# Antibody substitutions against a bacterial carrier domain-containing protein

The target, a bacterial carrier domain-containing protein: MDPAVRTFVDDIDATIRRFVRVPFTDASTLAEIGLDSLTTLRVVAALVPDGDREIDLAELADLKTLGQFRAWVAGQVTR

The starting antibody Fv, numbered sequentially along each chain: VH: EVTLKESGPALVKPTQTLTLTCTFSGFPLNLNFFAIGWIRQPPGKALEWLANIWANDRKFYNPSLKNRLTISKDTSKNQVVLTMTNMDPVDTATYYCARVVRGMPLVWGQGTMVTVSS VL: DIQMTQSPSSLSASVGDRVTITCLASEDIYDKLAWYQQKPGKAPKLLIYAASSLQSGVPSRFSGSGSGTDYTLTISSLQPEDFATYYCQQYLGNSPTFGGGTKVEIK

Backbone model:
Amino acid sequence: MDPAVRTFVDDIDATIRRFVRVPFTDASTLAEIGLDSLTTLRVVAALVPDGDREIDLAELADLKTLGQFRAWVAGQVTR
Amino acid sequence: EVTLKESGPALVKPTQTLTLTCTFSGFPLNLNFFAIGWIRQPPGKALEWLANIWANDRKFYNPSLKNRLTISKDTSKNQVVLTMTNMDPVDTATYYCARVVRGMPLVWGQGTMVTVSS
Amino acid sequence: DIQMTQSPSSLSASVGDRVTITCLASEDIYDKLAWYQQKPGKAPKLLIYAASSLQSGVPSRFSGSGSGTDYTLTISSLQPEDFATYYCQQYLGNSPTFGGGTKVEIK
């Protein structure tokens, strides 16, 4: 694996761990790990480097699990 | 192995335009979470970020220098080019290019010293 | 622009000492902070990212801590090869900025 890809993934995970203090898996729901709407927006603001990109709040509201959230974030930062 | 190398003139006269080329290998610039960035360091002084260009051609410049900087890429040649207009002796520095992830320069070139003098 | 104020600008320490370097951001940077080591004549090397995550291959005597605006790099037991200048860097958003640097000299 390209070390830069590992650093990218690890930085996303480290950012999520700043706001999520309980054990979690990709199957964990955002609600059960404490990612309320304000906290979720703070994580997005910290992870998405382009502040002029439109964030679709309806897409964000449809995410239920941490795995879905990670995939959504990865899609945002690779655009 | 990922490598980057800066090339350009070692000496530039005041008011001239500096053109620097970063040639990189060991990776294509084709994933949007990668950029090539330019950072400079005057002798004995701190690092200063200049510009980033992302794989999707999005460009960002240091606001204090944005009127003097232009960054571009040629992905077929694995090159990124920085131009800086109206050079002054205070712009004397080592200029680095780097592979950037998440805004962090991760792999740096060796740097090229540019002296601005009459 | 987010300003990074790094202190001290220089320090002298002996091998085996615990060394602490601080970095203050002008606003919250949400742990988007990196630490770099630079030896004379060389390009900087990434040590720590996300305030506290250790980059691969970096010795465990290096650690990062802090949150909000206040961040710290610690070297738990200074070694002769740690003589270098250290920089913090924020990478929140699209306009990264560096601290002024801390030169660590072996006493």

All structures and binding outcomes here are computed predictions rather than measurements.

## The light chain and the target's D10–T15 stretch

Our calculations indicate that L:Y91→Q strongly disfavors complex formation. (L: and H: mark the antibody's light and heavy chains, and target residues have no prefix.) In the parent, meaning the best design so far, this CDR-L3 tyrosine lies against D11 and hydrogen-bonds to it. With glutamine, no reliable complex emerges. Glutamine can also form hydrogen bonds, but probably lacks the reach and flat packing surface of the ring. The tyrosine stays.

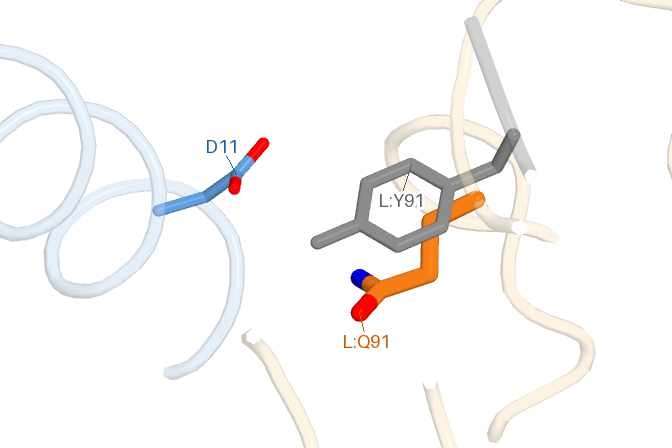
L:Y91→Q beside D11, with the old side chain in gray, the new one in orange and the target's residues in blue. Throughout, dashed lines are the polar contacts of just the one model drawn; the discussion ignores those that don't recur across predictions.

Set against the parent, L:S53→I has superior predicted binding. The CDR-L2 serine only grazes A14, whereas isoleucine rests against D10. A larger nonpolar side chain plausibly covers more of the helix surface. Although L:D31 stops packing against R18, this design becomes the parent.

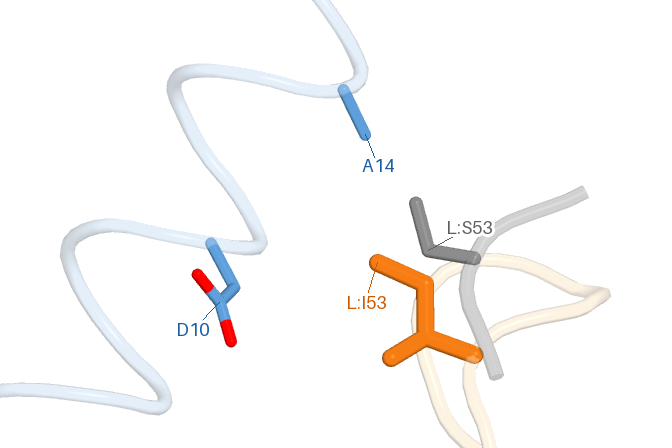
L:S53→I with target residues D10 and A14.

For H:N32→Q together with L:Y30→Q, the result is a large loss in modelled binding. In the parent, the asparagine makes slight contact with T78 and the tyrosine packs against A46. The variant cannot be placed on the target with confidence. Taking a ring away from alanine's methyl group could be costly, but the two substitutions cannot be judged separately here. Neither is kept.

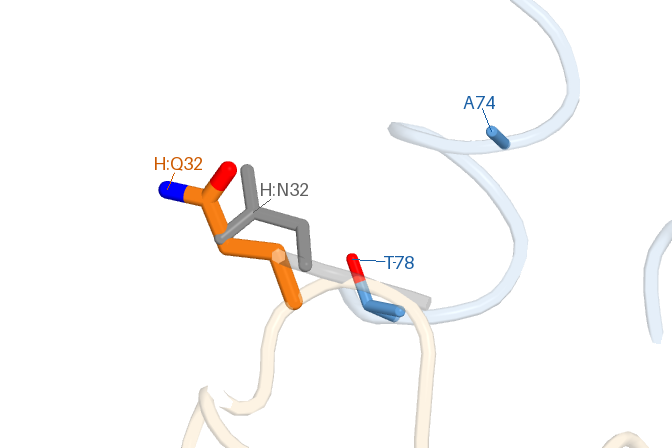
H:N32→Q with target residues A74 and T78.

L:K32→F is calculated to weigh heavily against complex formation. This CDR-L1 lysine packs against D11, forms a salt bridge with it, and hydrogen-bonds to both the D11 backbone and T15. Phenylalanine supplies neither a charge nor a hydrogen-bond donor, which likely explains why no convincing bound arrangement appears. The lysine remains.

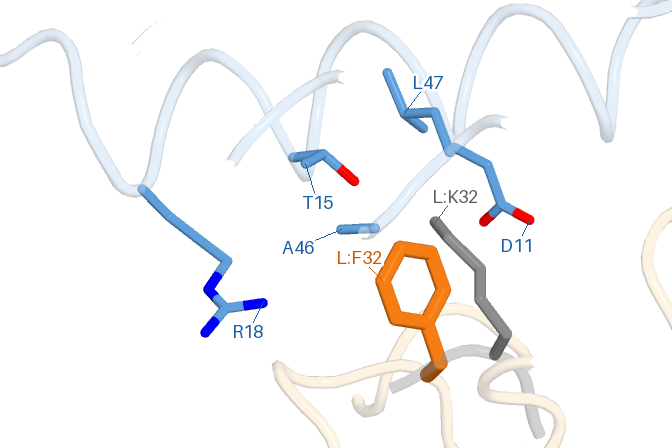
L:K32→F with target residues D11, T15, R18, A46 and L47.

The design combining L:S52→D and L:G93→S is predicted to bind better than the parent. The local contacts do not say why: L:52 has no consistent partner before or after, and L:93 just brushes P49 either way. Elsewhere, H:R58 gains a salt bridge to the target's D52 and L:K32 settles against T15, while L:I53 eases away from D10. A small shift in the overall fit may be responsible. Both substitutions carry forward, with no way to divide the credit.

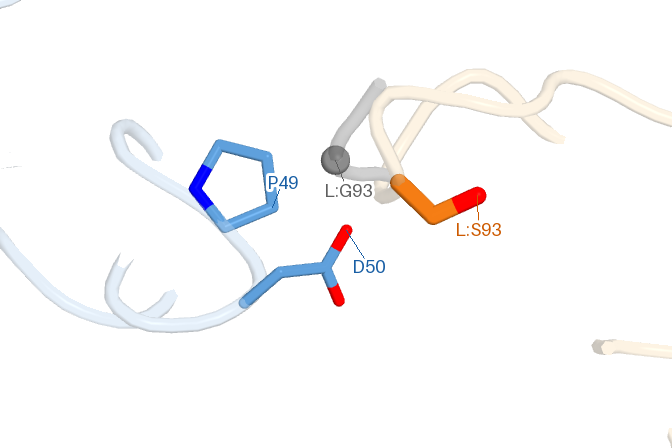
L:G93→S with target residues P49 and D50, the old binder overlaid on the new pose.

## The heavy-chain loops

With H:R102→H, computed binding shows a loss relative to the parent. The CDR-H3 arginine packs against F8 and D11, pairs its charge with D11, and hydrogen-bonds to the L47 backbone. Histidine keeps F8, adds V77 and hydrogen-bonds to D11, but gives up the salt bridge and the link to L47. Being shorter and mostly uncharged, it seems unable to tie those two parts of the target together. The arginine is retained.

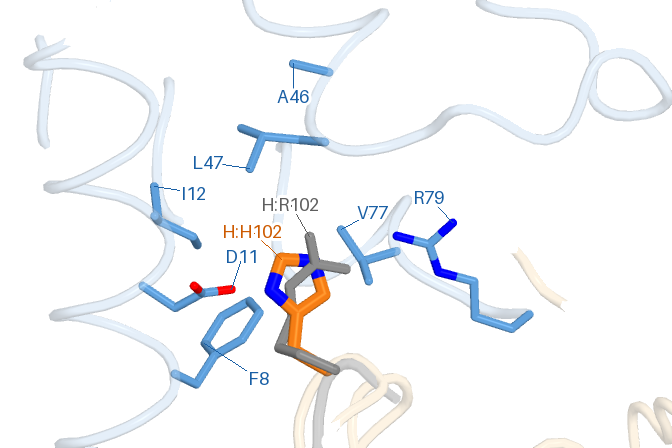
H:R102→H with target residues F8, D11, I12, A46, L47, V77 and R79.

Our calculations find H:F34→Y roughly neutral toward complex formation. The CDR-H1 phenylalanine sits against A4, while tyrosine holds no lasting contact. Elsewhere, L:N94 gains packing with P49 and L:K32 loses it with T15. This ring's contact with A4 may be minor, or the changes may cancel. The parent is unchanged.

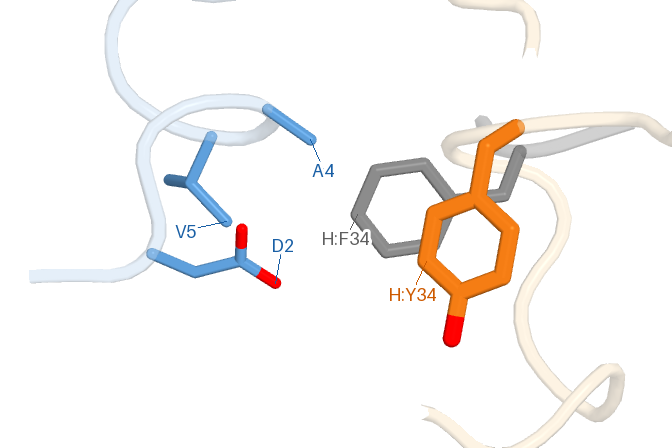
H:F34→Y with target residues D2, A4 and V5.

Compared with the parent, H:R58→I is far inferior in predicted binding. Despite lying near the like charge of R53, this CDR-H2 arginine packs against that residue, forms a salt bridge with D52 and hydrogen-bonds to the R79 backbone. Isoleucine manages only a glancing contact with R79. The short, branched side chain apparently offers little in exchange for those interactions, and it is dropped.

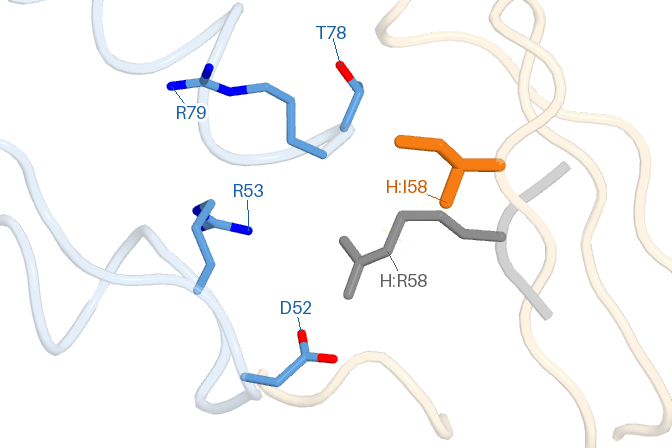
H:R58→I with target residues D52, R53, T78 and R79.

## CDR-L2 and the CDR3 loops

For L:I53→V, the modelled result is a loss of binding. In the current parent, isoleucine lightly touches D10 and A14, and valine, one carbon smaller, only skims A14. The H:R58 salt bridge to D52 also disappears, as does packing of H:F33 with T78 and L:K32 with T15. Bulk at this edge may help seat the whole antibody, even where direct contact is light. Isoleucine stays.

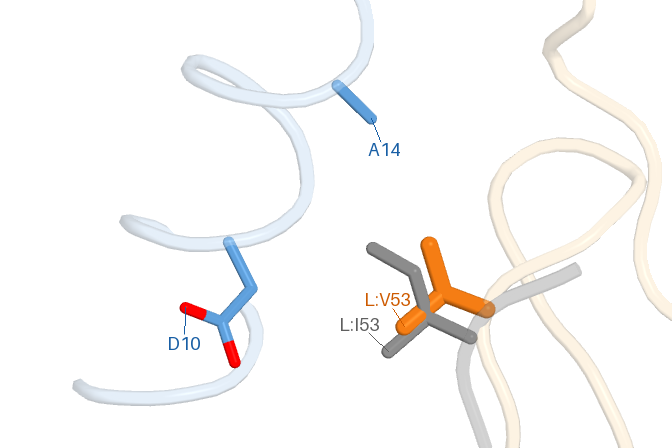
L:I53→V with target residues D10 and A14.

The calculations indicate that H:R99→K strongly disfavors the complex. Both side chains form a salt bridge with D2. Beyond that, H:F34 loses its packing with A4 and H:N56 gains a hydrogen bond to the R79 backbone, which hardly explains so large a drop. The geometry of arginine's flat guanidinium group may matter as well as its charge. The parent stands.

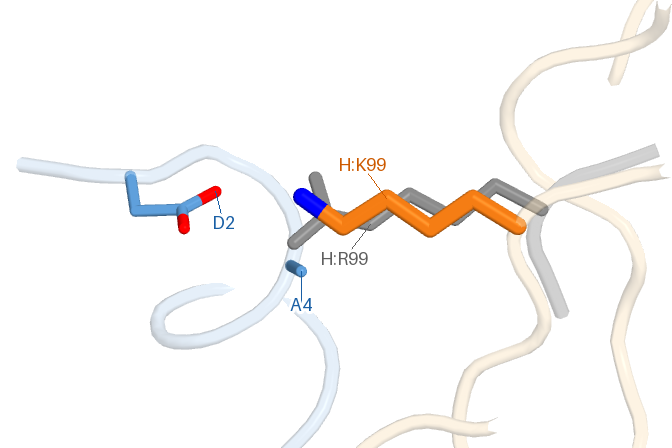
H:R99→K with target residues D2 and A4.

Set beside the parent, the design with H:G103→R and L:S56→W comes out ahead in predicted binding. Neither original residue holds a steady contact. Now the CDR-H3 arginine lies against P49, and the tryptophan just reaches R6. H:V101 gains packing with T7 as H:L106 loses it, and L:N94 gains P49 while L:K32 loses its packing with T15. The larger side chains plausibly extend the interface, though neither is tried alone. Both enter the parent.

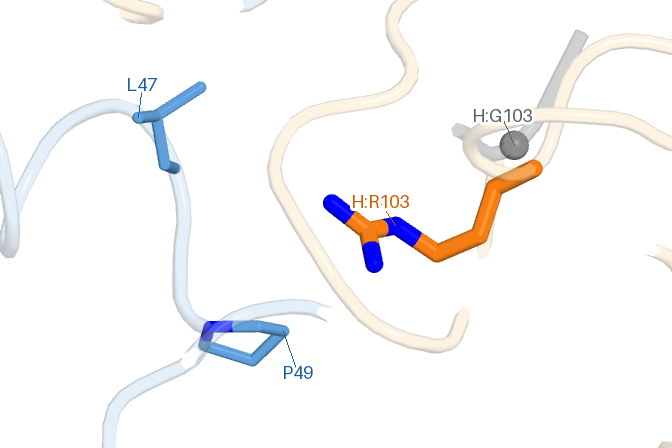
H:G103→R with target residues L47 and P49.

Pairing H:R99→N with L:L92→Y gives a steep loss in computed binding. Asparagine gives up the D2 salt bridge and scarcely reaches A4. The tyrosine keeps leucine's packing with A46 and adds a hydrogen bond to the A45 backbone. Given the lysine result at H:99, losing the arginine is the likelier cause, although the bulkier tyrosine may contribute. Both are discarded.

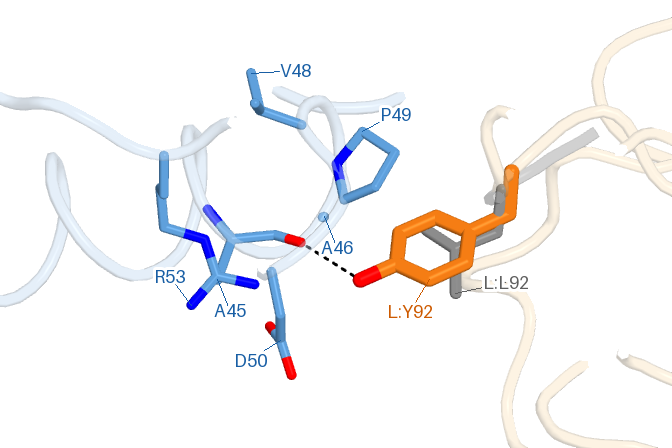
L:L92→Y with target residues A45, A46, V48, P49, D50 and R53.

H:V101→L is calculated to make complex formation much less favorable. Valine nestles among A4, T7 and F8, neighbors on one face of a helix, while the leucine variant yields no trustworthy pose. Both residues are hydrophobic, so the problem is probably shape: leucine is longer and branches farther from the backbone. Valine is kept.

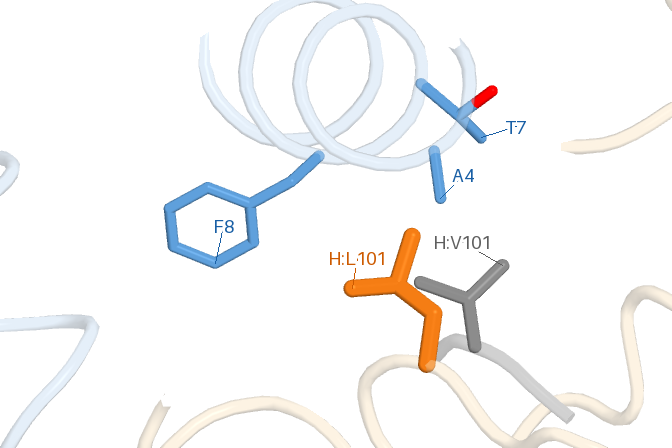
H:V101→L with target residues A4, T7 and F8.

## Around the target's C-terminus and across the light chain

Against the parent, H:R58→Y with L:Y30→H is about equal in predicted binding. Tyrosine trades the D52 salt bridge for packing with R79, where H:W54 and H:F60 join it, while H:N32 and H:F33 lose contacts with T78. Histidine preserves the packing with A46. Unlike isoleucine, an aromatic residue at H:58 may compensate for the missing salt bridge, at least in this pairing. The parent is not replaced.

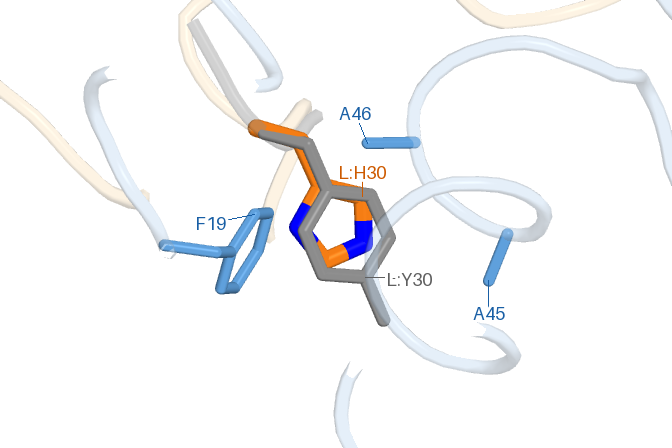
L:Y30→H with target residues F19, A45 and A46.

For H:F33→Y plus L:Y91→W, modelled binding falls far below the parent's. The new heavy-chain tyrosine keeps F8 and T78 and adds V5. Tryptophan still lies against D11 but no longer hydrogen-bonds to it, and L:N94 loses its hydrogen bond to D52. Together with the glutamine result, this suggests that L:91 needs a well-placed hydroxyl, though H:Y33 may share the blame. Neither carries forward.

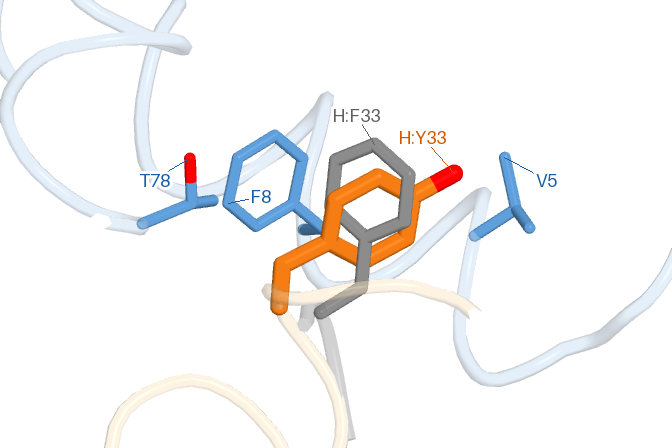
H:F33→Y with target residues V5, F8 and T78.

Our calculations indicate that H:N32→G with H:R103→N disfavors complex formation. In the parent, H:N32 packs against T78 and hydrogen-bonds to its backbone, whereas glycine keeps only a trace of contact. At H:103, the shorter asparagine loses hold of P49. Either loss could account for the result, and the pair is set aside.

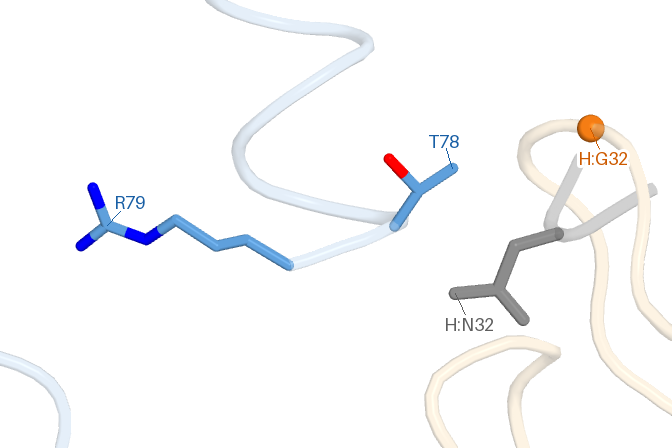
H:N32→G with target residues T78 and R79.

The design with L:Y49→R and L:S93→I is predicted to bind far less well than the parent. The framework tyrosine covers T7 and D10 and hydrogen-bonds to D10, while the serine only grazes P49. Arginine might seem a natural partner for D10, yet no dependable complex is found. Loss of the ring or crowding by isoleucine could be responsible. Neither is adopted.

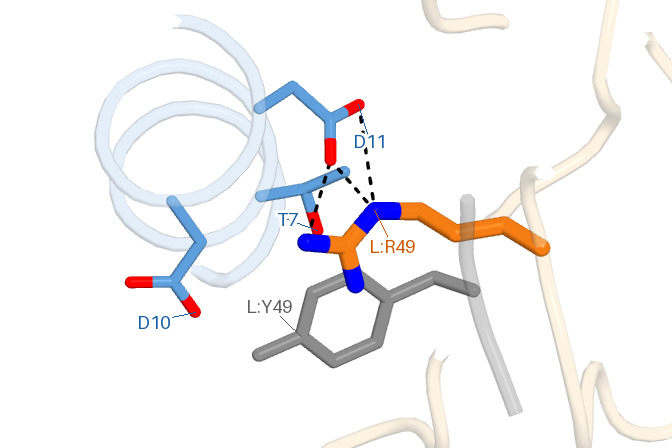
L:Y49→R with target residues T7, D10 and D11.

With H:N56→E and L:K32→M, the computed result is a large loss of binding. The asparagine has only marginal contact with R79, but the lysine holds D11 through packing and a salt bridge and hydrogen-bonds to T15. The variant finds no well-defined position on the target. Methionine resembles lysine in shape but lacks its charged tip, so the result echoes phenylalanine at this site, although the glutamate may also play a part. The parent is retained.

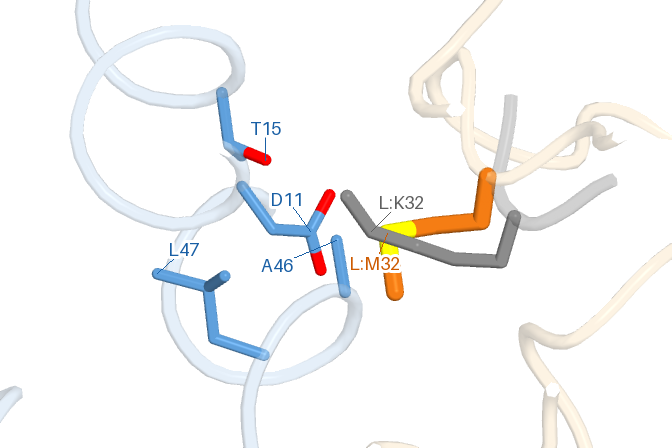
L:K32→M with target residues D11, T15, A46 and L47.

## What the target wants from a binder

The top-ranked design carries H:G103→R, L:S52→D, L:S53→I, L:S56→W and L:G93→S. Its predicted binding is far better than that of the starting design, and its interface is modelled with moderate confidence.

Its sequence: VH: EVTLKESGPALVKPTQTLTLTCTFSGFPLNLNFFAIGWIRQPPGKALEWLANIWANDRKFYNPSLKNRLTISKDTSKNQVVLTMTNMDPVDTATYYCARVVRRMPLVWGQGTMVTVSS VL: DIQMTQSPSSLSASVGDRVTITCLASEDIYDKLAWYQQKPGKAPKLLIYAADILQWGVPSRFSGSGSGTDYTLTISSLQPEDFATYYCQQYLSNSPTFGGGTKVEIK

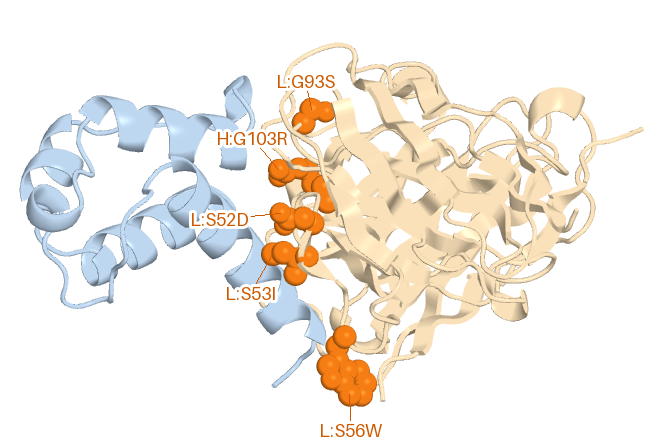
The whole final complex, with the target in pale blue, the binder in pale orange and the side chains that differ from the start as orange spheres.

The predictions favor positive charges and hydrogen-bond donors around the target's acidic residues. D11 is the focus, met by L:K32, L:Y91 and H:R102. D2 pairs with H:R99, where even lysine is a poor replacement. Between those sites, the A4, T7 and F8 surface suits a compact valine at H:101.

Toward the edges, the predictions favor isoleucine over serine or valine at L:53, and the combinations of H:R103 with L:W56 and L:D52 with L:S93. They tolerate tyrosine at H:34, and tyrosine in place of H:R58 when paired with histidine at L:30. Evidence from paired substitutions also tentatively supports keeping L:Y49 against D10, H:N32 against T78 and a ring at L:30 against A46.

They argue against removing the charges or the hydroxyl around D11, lengthening H:101 to leucine, or placing a short aliphatic residue at H:58. At the center of this modelled interface, even conservative substitutions are best avoided.